The antibody Fv described here covered a patch of a bacterial esterase built from both helices and loops. The helices offered hydrophobic side chains among acidic ones, and the loops were rich in proline and lysine.

Target sequence: MVEPLDEREVTALDEELSAIKAGCKRRFAYVALIVKDWNQELAPWVAPPVYGKVPFGNGAAETLRVIEDGVIPEMKKRFESLKGADVVIGGYSLAGLFALWCAYESPMFSGVAAASPSVWYPRWMDYAGHRKPNARRVYLSLGDAEAKTKHPVMATVADNITALYDLLKRCPDVRSFLEWNEGGHFREPALRTARAFVWAVGW

Starting heavy and light chains: VH: EVQLQQSGTVLARPGTSVKMSCKASGYSSKFITIHWVKQRPGQGLEWIGSILLYSGKTNYKQKFKGKAKLTAVTSASTAYMEVNSLTNEDSAVYYCTRLDSLALLQYWGQGTLVTVSA VL: DIQMTQTTSSLSASLGDRVTIGCRASQDLEEFLNWYQQKPDGAVRLLIYYSEYLQSGVPSRFSGSGSGTHFSLTISNLEQEDIGTYFCHQLGKGRATFGSGTKLEIK

Predicted structure:
Amino acid sequence: MVEPLDEREVTALDEELSAIKAGCKRRFAYVALIVKDWNQELAPWVAPPVYGKVPFGNGAAETLRVIEDGVIPEMKKRFESLKGADVVIGGYSLAGLFALWCAYESPMFSGVAAASPSVWYPRWMDYAGHRKPNARRVYLSLGDAEAKTKHPVMATVADNITALYDLLKRCPDVRSFLEWNEGGHFREPALRTARAFVWAVGW
Amino acid sequence: EVQLQQSGTVLARPGTSVKMSCKASGYSSKFITIHWVKQRPGQGLEWIGSILLYSGKTNYKQKFKGKAKLTAVTSASTAYMEVNSLTNEDSAVYYCTRLDSLALLQYWGQGTLVTVSA
Amino acid sequence: DIQMTQTTSSLSASLGDRVTIGCRASQDLEEFLNWYQQKPDGAVRLLIYYSEYLQSGVPSRFSGSGSGTHFSLTISNLEQEDIGTYFCHQLGKGRATFGSGTKLEIK
């Protein structure tokens, strides 16, 4: 399992890992990829800021390259039990969008754990609408109050995730699931992300 | 580059209906939302409603429910608006406009003039 | 629905003047208010988005400010091409609302 985290999310990592261990029936290794410039390193293309004045960059391709050429090969080199293992990528919010994007760009990932993904991201639906993911399992979740934001772009998130799920259901080689969580975007992100990983790993 | 092409001027009699079109071009996306806006002579812009081309999902201003009907043909990237039971108060220019990726009404059609007279 | 009020329906100003057009919203919009210009021929364009950001291709003499429920559009060094009607706009929950408009005329 690979998950991008910022420094503030590390404090909730124990809660997330405990919930994954409690629900996951498969043996797994977990890698936290600590991200220093969230909006730069996880965004697939530039976009204006949604809060404050920090715009989104286009560093997702470099971050994916680090995972493909560095992180995963090194883990498989160090641990014999990981050779031939499935790779699942996941995360919350922008990291959830990054995880989805990775599965469209790379055949490396067998599963995607996208919890409350930022599918409102400018041009994301156009991108996803012309492509199919390479993953066998795609989990999506969203808080049932997340679309009640005053931000007009972010308010599209519920319609967008529903449309994305419809696209995925039409992919015969992809098993997908959309779960609705109670509350807004900031409720229980560690637990929501853990449920996403448990499902995305599968059997 | 022309983004939204609207159908031409309509002369209509009271009590009839008119159906106008808005074709989105220069895009391959089916995830666009078309908004419709009414402007009577000498007056401001009045939102009628919107339609998401992918699903046909509509949203209407209350006063236009039952008066305007929004439909779409997704494969043709075309939205339609039908205004029924025409009166003189329906004489207006009707614009279609499209949200960009920032949810801004960046792209406007040229307008369709509807004139209702006996 | 959210109501948008522009208290000034018409302004008359001279070339080179600085004019300010106000907009009030019935609910807190945070910064998510936009300004549009309609030229006399009917053409509509976006000027300012999210209260203060200048749209590409719009002259820098246009600026915007405000948040919450009170917003303003300022035009410095008024030019002949600035004649038209200015609308504030919001798109809360996919439902658009326009202000009543402020018509700008050159003396």

Residues are numbered sequentially along each chain, not by an antibody convention. All structures and changes in binding were computed, and none was measured in the lab.

In the starting model, heavy Phe31 and Tyr54 lay against the target's helices, flanked by a hydrogen bond from heavy Ser29 to target Asp126 and a salt bridge from heavy Lys57 to target Asp159. CDR-H3 reached target Pro48, Pro122, Pro152 and Val153, while the light chain covered the loop from Lys150 to Pro152.

The first step made heavy Asp100Asn in CDR-H3, and judged against the starting design, the variant's predicted hold on the target was firmer. Neither residue made a steady contact with the esterase, so the contacts did not explain the gain. Removing a negative charge may have helped indirectly. The mutation was kept.

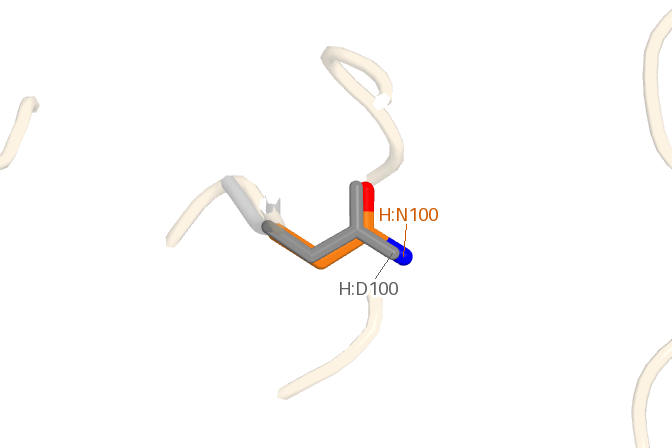
Heavy Asp100Asn, with the old side chain in gray and the new one in orange; target residues, blue in these close-ups, are too distant to appear here. The close-ups each come from a single predicted structure, whose polar contacts are dashed; a bond that most other predictions lack is treated as absent in the text.

What light Phe32Ile did in step two was reduce predicted binding relative to the best design so far. In CDR-L1, the phenylalanine had rested against target Lys150, His151 and Pro152. Isoleucine no longer reached Lys150, and light Tyr50 lost touch with Pro152. A broad, flat ring probably covered this loop better than a smaller, branched side chain could. Phe32 stayed.

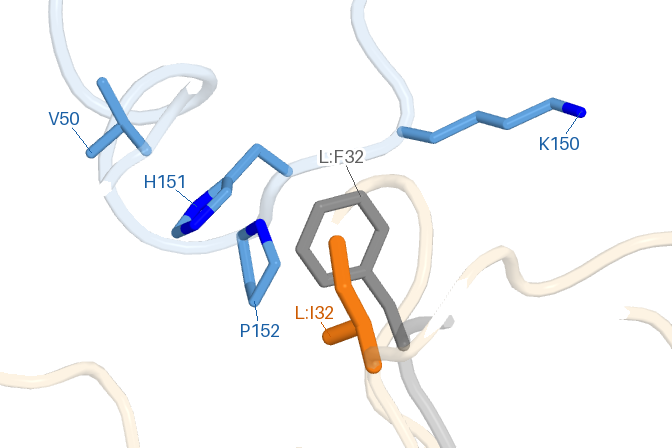
Light Phe32Ile beside target Val50, Lys150, His151 and Pro152.

Step three paired light Glu31Leu with light Phe32Ser, and the takeaway was that modeled binding deteriorated sharply. The variant could not be placed reliably on the target. Glu31 had made no lasting contact, so losing the ring against Lys150, His151 and Pro152 was the likelier cause, though the two mutations were not separated. Both were dropped.

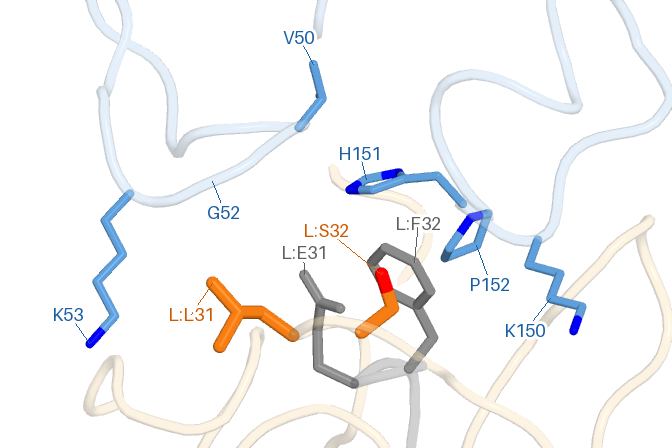
Light Glu31Leu and Phe32Ser near target Val50, Gly52, Lys53 and the Lys150 to Pro152 loop.

Step four modeled heavy Ala103Phe, which appeared to impair binding severely. The alanine's methyl group, in CDR-H3, had sat against target Pro152 and Val153. With phenylalanine there, no dependable complex emerged, suggesting that the spot had too little room for a ring. Alanine was retained.

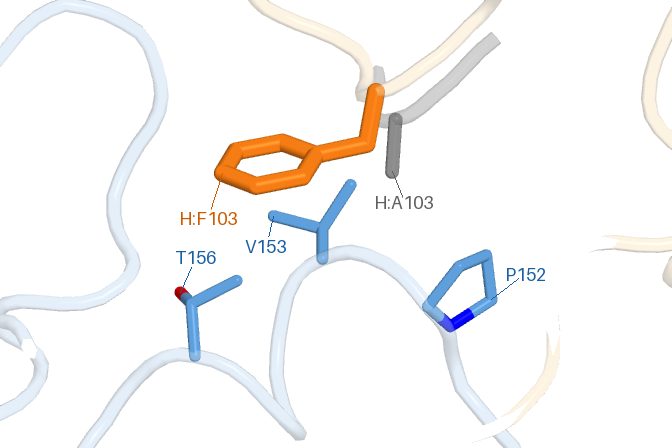
Heavy Ala103Phe with target Pro152, Val153 and Thr156.

In step five, the heavy Phe31Asp variant lost much of its predicted affinity. This CDR-H1 phenylalanine had nestled against target Met125, Ala163 and Leu167, and without it the binding arrangement became uncertain. Aspartate offers little nonpolar surface, and pressing its charge against a hydrophobic patch would be costly. The mutation was discarded.

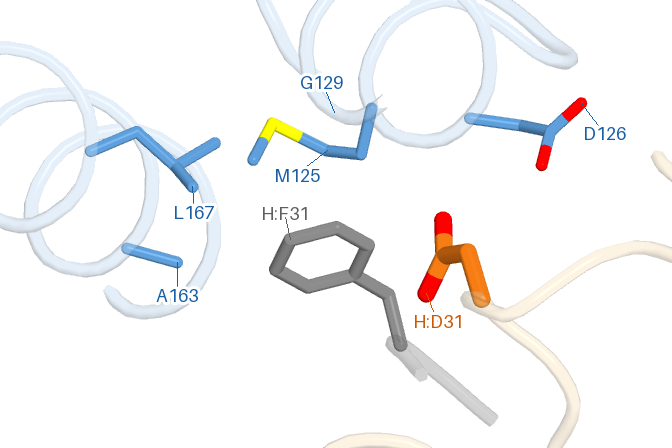
Heavy Phe31Asp among target Met125, Asp126, Gly129, Ala163 and Leu167.

Step six combined heavy Ser101Glu with light Lys93Tyr, and the computed binding outlook was positive. Glu101 preserved the serine's contact with target Pro122 and added a salt bridge to Arg123. In CDR-L3, where the lysine had found no steady partner, Tyr93 lay along target Lys148, Thr149 and Lys150 and formed a backbone-to-backbone hydrogen bond with Thr149. Elsewhere, light Phe32 gained contact with target Tyr51, and light Asp28 lost its salt bridge to Lys150.

Either mutation could have helped, one by pairing opposite charges and the other by replacing a positive charge beside a lysine-rich loop. Both entered the best design so far.

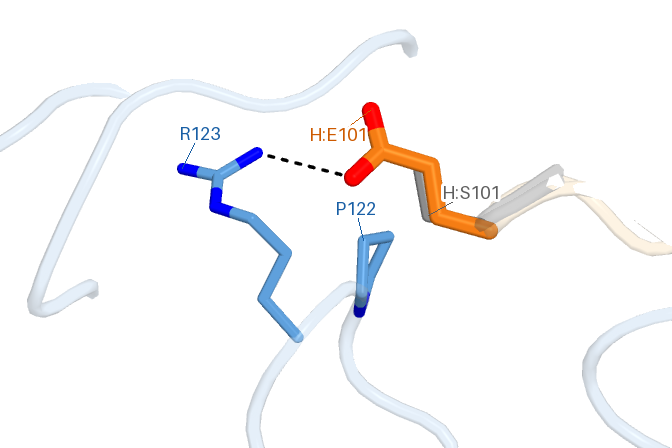
Heavy Ser101Glu beside target Pro122 and Arg123.

Step seven tried light Ser51Ala, and against the best design so far, its predicted hold was neither firmer nor looser. This CDR-L2 position did not consistently touch the target with either side chain, so the hydroxyl presumably mattered little. The mutation was not carried forward.

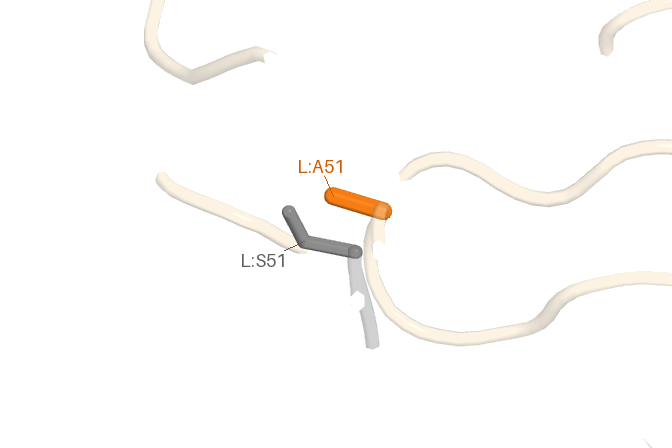
Light Ser51Ala, with no target residue near enough to be drawn.

What heavy Ala103Leu and light Asp28Gln did together in step eight was greatly reduce predicted binding. No convincing placement on the target remained. Ala103 had fitted against target Pro152 and Val153, and Asp28 had made a backbone hydrogen bond with Lys150. Crowding at heavy position 103 would agree with the phenylalanine result, but the light mutation may have contributed too. Neither was kept.

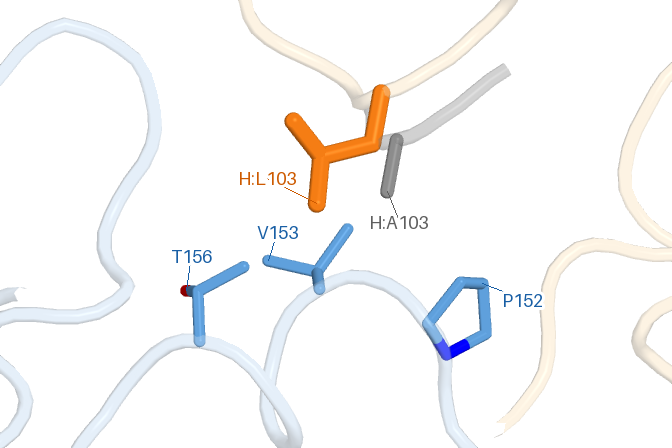
Heavy Ala103Leu with target Pro152, Val153 and Thr156.

Step nine returned to heavy Phe31Asp, now in the updated design, and the takeaway was that computed binding deteriorated steeply. The ring had been touching target Met125, Gly129 and Ala163, and aspartate again left the complex poorly defined. The contacts gained in step six evidently could not make up for it, and Phe31 remained.

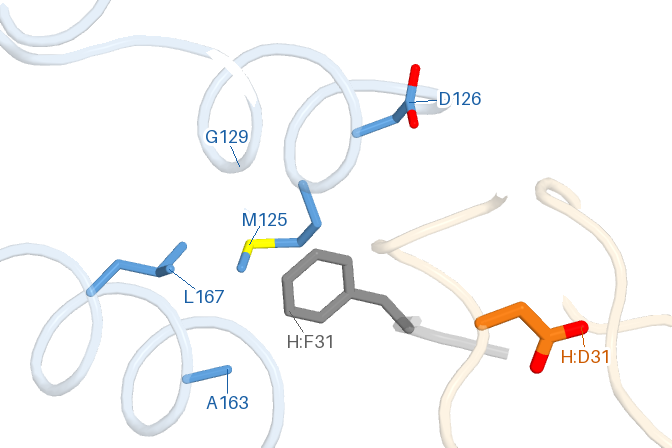
Heavy Phe31Asp facing target Met125, Asp126, Gly129, Ala163 and Leu167.

Step ten modeled light Ala96Ser, which appeared to leave binding unaffected. Although it belonged to CDR-L3, this position made no stable contact before or after, and the added hydroxyl found no steady partner on the target. The design stayed as it was.

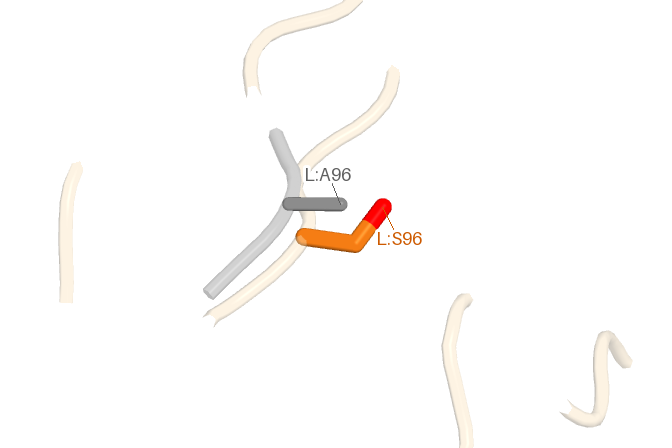
Light Ala96Ser, with no target residue within drawing range.

In step eleven, the heavy Phe31Val variant lost predicted affinity, though less drastically than the aspartate variants. Valine still touched target Met125 but gave up Gly129 and Ala163, and the salt bridge from heavy Glu101 to target Arg123 disappeared. A nonpolar side chain apparently sufficed to preserve the complex, but this one was too short to span the patch. It was set aside.

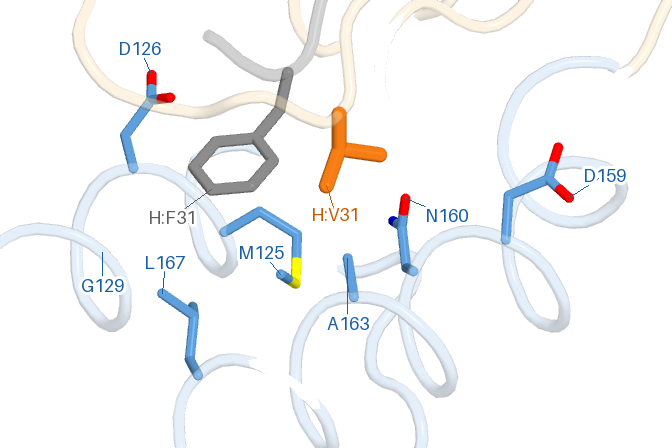
Heavy Phe31Val near target Met125, Asp126, Gly129, Asp159, Asn160, Ala163 and Leu167.

For light Tyr93Arg, in step twelve, the predicted binding outlook was neutral. Arginine kept contact with target Lys148 but lost the tyrosine's contacts with Thr149 and Lys150, including the backbone hydrogen bond. Meanwhile, light Asp28 recovered its salt bridge to Lys150, which may have offset the loss. The tie suggested that neither a ring nor the absence of positive charge was essential here. Tyr93 was retained.

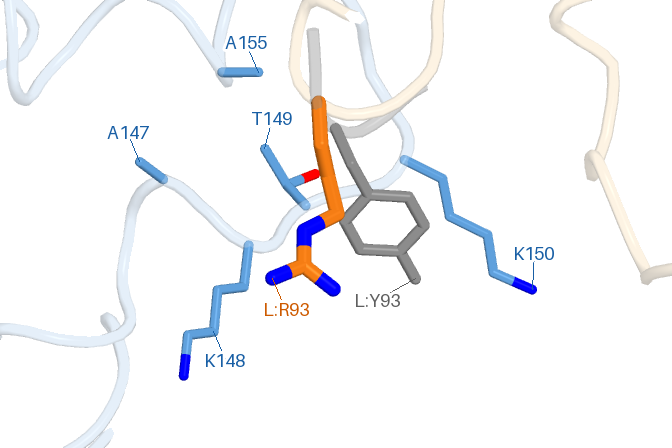
Light Tyr93Arg alongside target Ala147, Lys148, Thr149, Lys150 and Ala155.

Step thirteen introduced light Gly92Ile, and compared with the best design so far, the variant's modeled hold was firmer. The CDR-L3 glycine had only grazed target Thr149 and Lys150, whereas isoleucine settled against Lys150. Lysine has a long hydrocarbon stem beneath its charged tip, which plausibly made a good partner for a nonpolar side chain. The gain came even though heavy Phe31 lost contact with target Gly129, light Phe32 with Tyr51, and light Leu91 with Pro152. The mutation was carried forward.

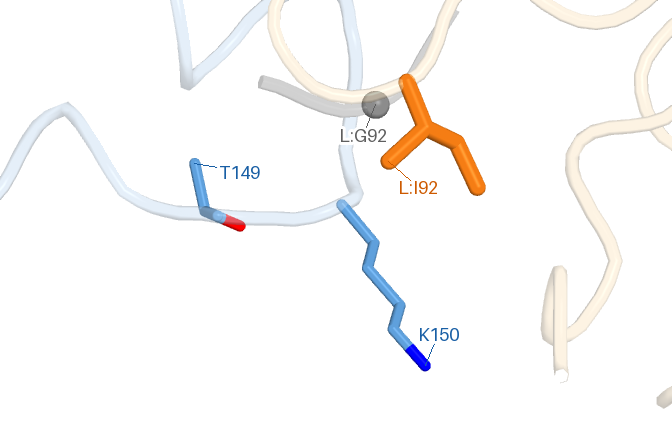
Light Gly92Ile next to target Thr149 and Lys150.

What heavy Phe31Leu and heavy Tyr54Glu did in step fourteen was cut predicted binding heavily. Leucine maintained the contacts with target Met125 and Ala163. In CDR-H2, however, Tyr54 had leaned on Ala163 and hydrogen-bonded to Asp166, and glutamate lost both interactions while bringing its negative charge close to that aspartate. Heavy Glu101 also lost its salt bridge to Arg123, although heavy Leu102 picked up Val153. Charge repulsion was a plausible cause, but neither mutation was tested alone. Both were rejected.

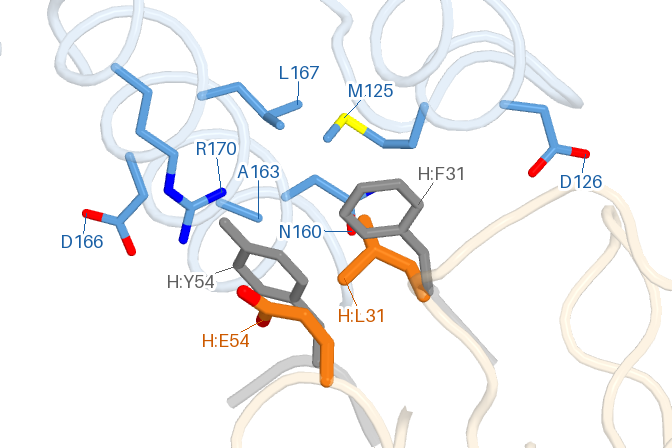
Heavy Phe31Leu and Tyr54Glu with target Met125, Asp126, Asn160, Ala163, Asp166, Leu167 and Arg170.

Step fifteen made heavy Phe31Glu, and the takeaway was that predicted binding deteriorated badly. In place of a ring resting on target Met125 and Ala163, there was no trustworthy bound structure. Glutamate's extra length over aspartate did not help, which pointed again to a mismatch between an acidic group and this nonpolar patch. Phe31 was kept.

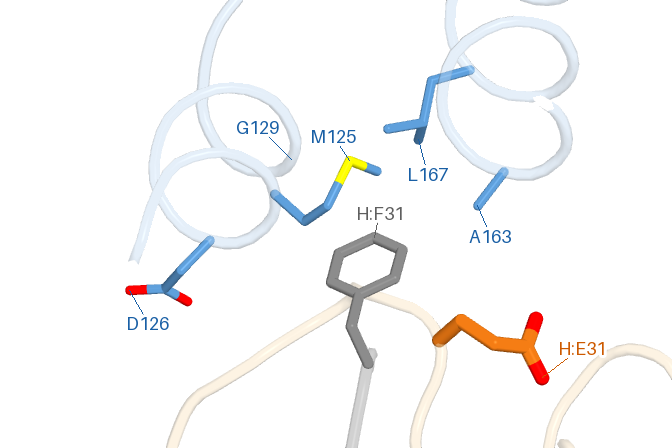
Heavy Phe31Glu among target Met125, Asp126, Gly129, Ala163 and Leu167.

Step sixteen modeled heavy Tyr27Asn, which appeared to leave binding essentially unchanged. This CDR-H1 tyrosine had merely brushed target Asp126, and asparagine made no steady contact. Unlike Phe31, this aromatic residue seemed to contribute little. The mutation was not adopted.

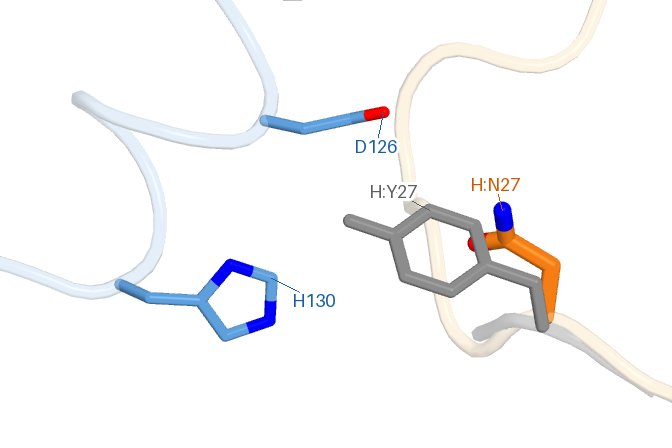
Heavy Tyr27Asn near target Asp126 and His130.

The best design overall was the one reached in step thirteen, carrying heavy Asp100Asn and Ser101Glu with light Gly92Ile and Lys93Tyr. Its interface was modeled with confidence, and it was predicted to bind far better than the starting design.

Final heavy and light chains: VH: EVQLQQSGTVLARPGTSVKMSCKASGYSSKFITIHWVKQRPGQGLEWIGSILLYSGKTNYKQKFKGKAKLTAVTSASTAYMEVNSLTNEDSAVYYCTRLNELALLQYWGQGTLVTVSA VL: DIQMTQTTSSLSASLGDRVTIGCRASQDLEEFLNWYQQKPDGAVRLLIYYSEYLQSGVPSRFSGSGSGTHFSLTISNLEQEDIGTYFCHQLIYGRATFGSGTKLEIK

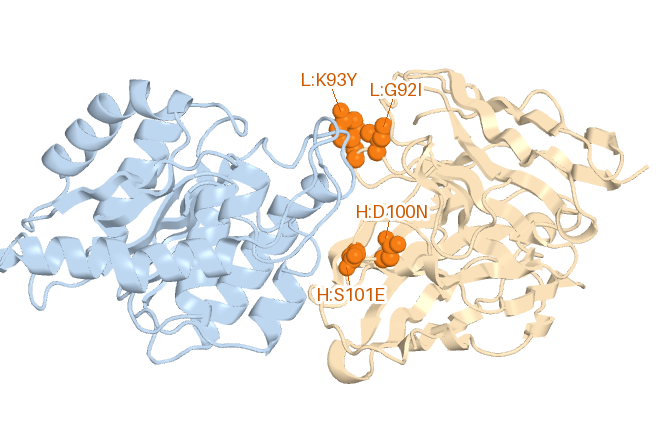
The final complex, with the target in pale blue, the binder in pale orange and the side chains that differ from the start as orange spheres.

For this target, the predictions favored a large hydrophobic side chain at heavy 31, with phenylalanine the best of those tried, over Met125 and Ala163. They favored a small alanine at heavy 103 against Pro152 and Val153. On the target's Lys150 to Pro152 loop, they preferred an aromatic ring at light 32 and nonpolar bulk at light 92, while light 93 accepted tyrosine or arginine. Asparagine outperformed aspartate at heavy 100, for reasons the contacts did not reveal.

Polar partners surrounded these contacts in the final model: heavy Glu101 with target Arg123, heavy Tyr54 with Asp166, heavy Lys57 with Asp159, heavy Ser29 with Asp126, and light Glu52 with Lys53. None of these was tested in isolation. The predictions argued against acidic or small residues at heavy 31, bulk at heavy 103, loss of the ring at light 32 and, less certainly, a negative charge at heavy 54 beside target Asp166.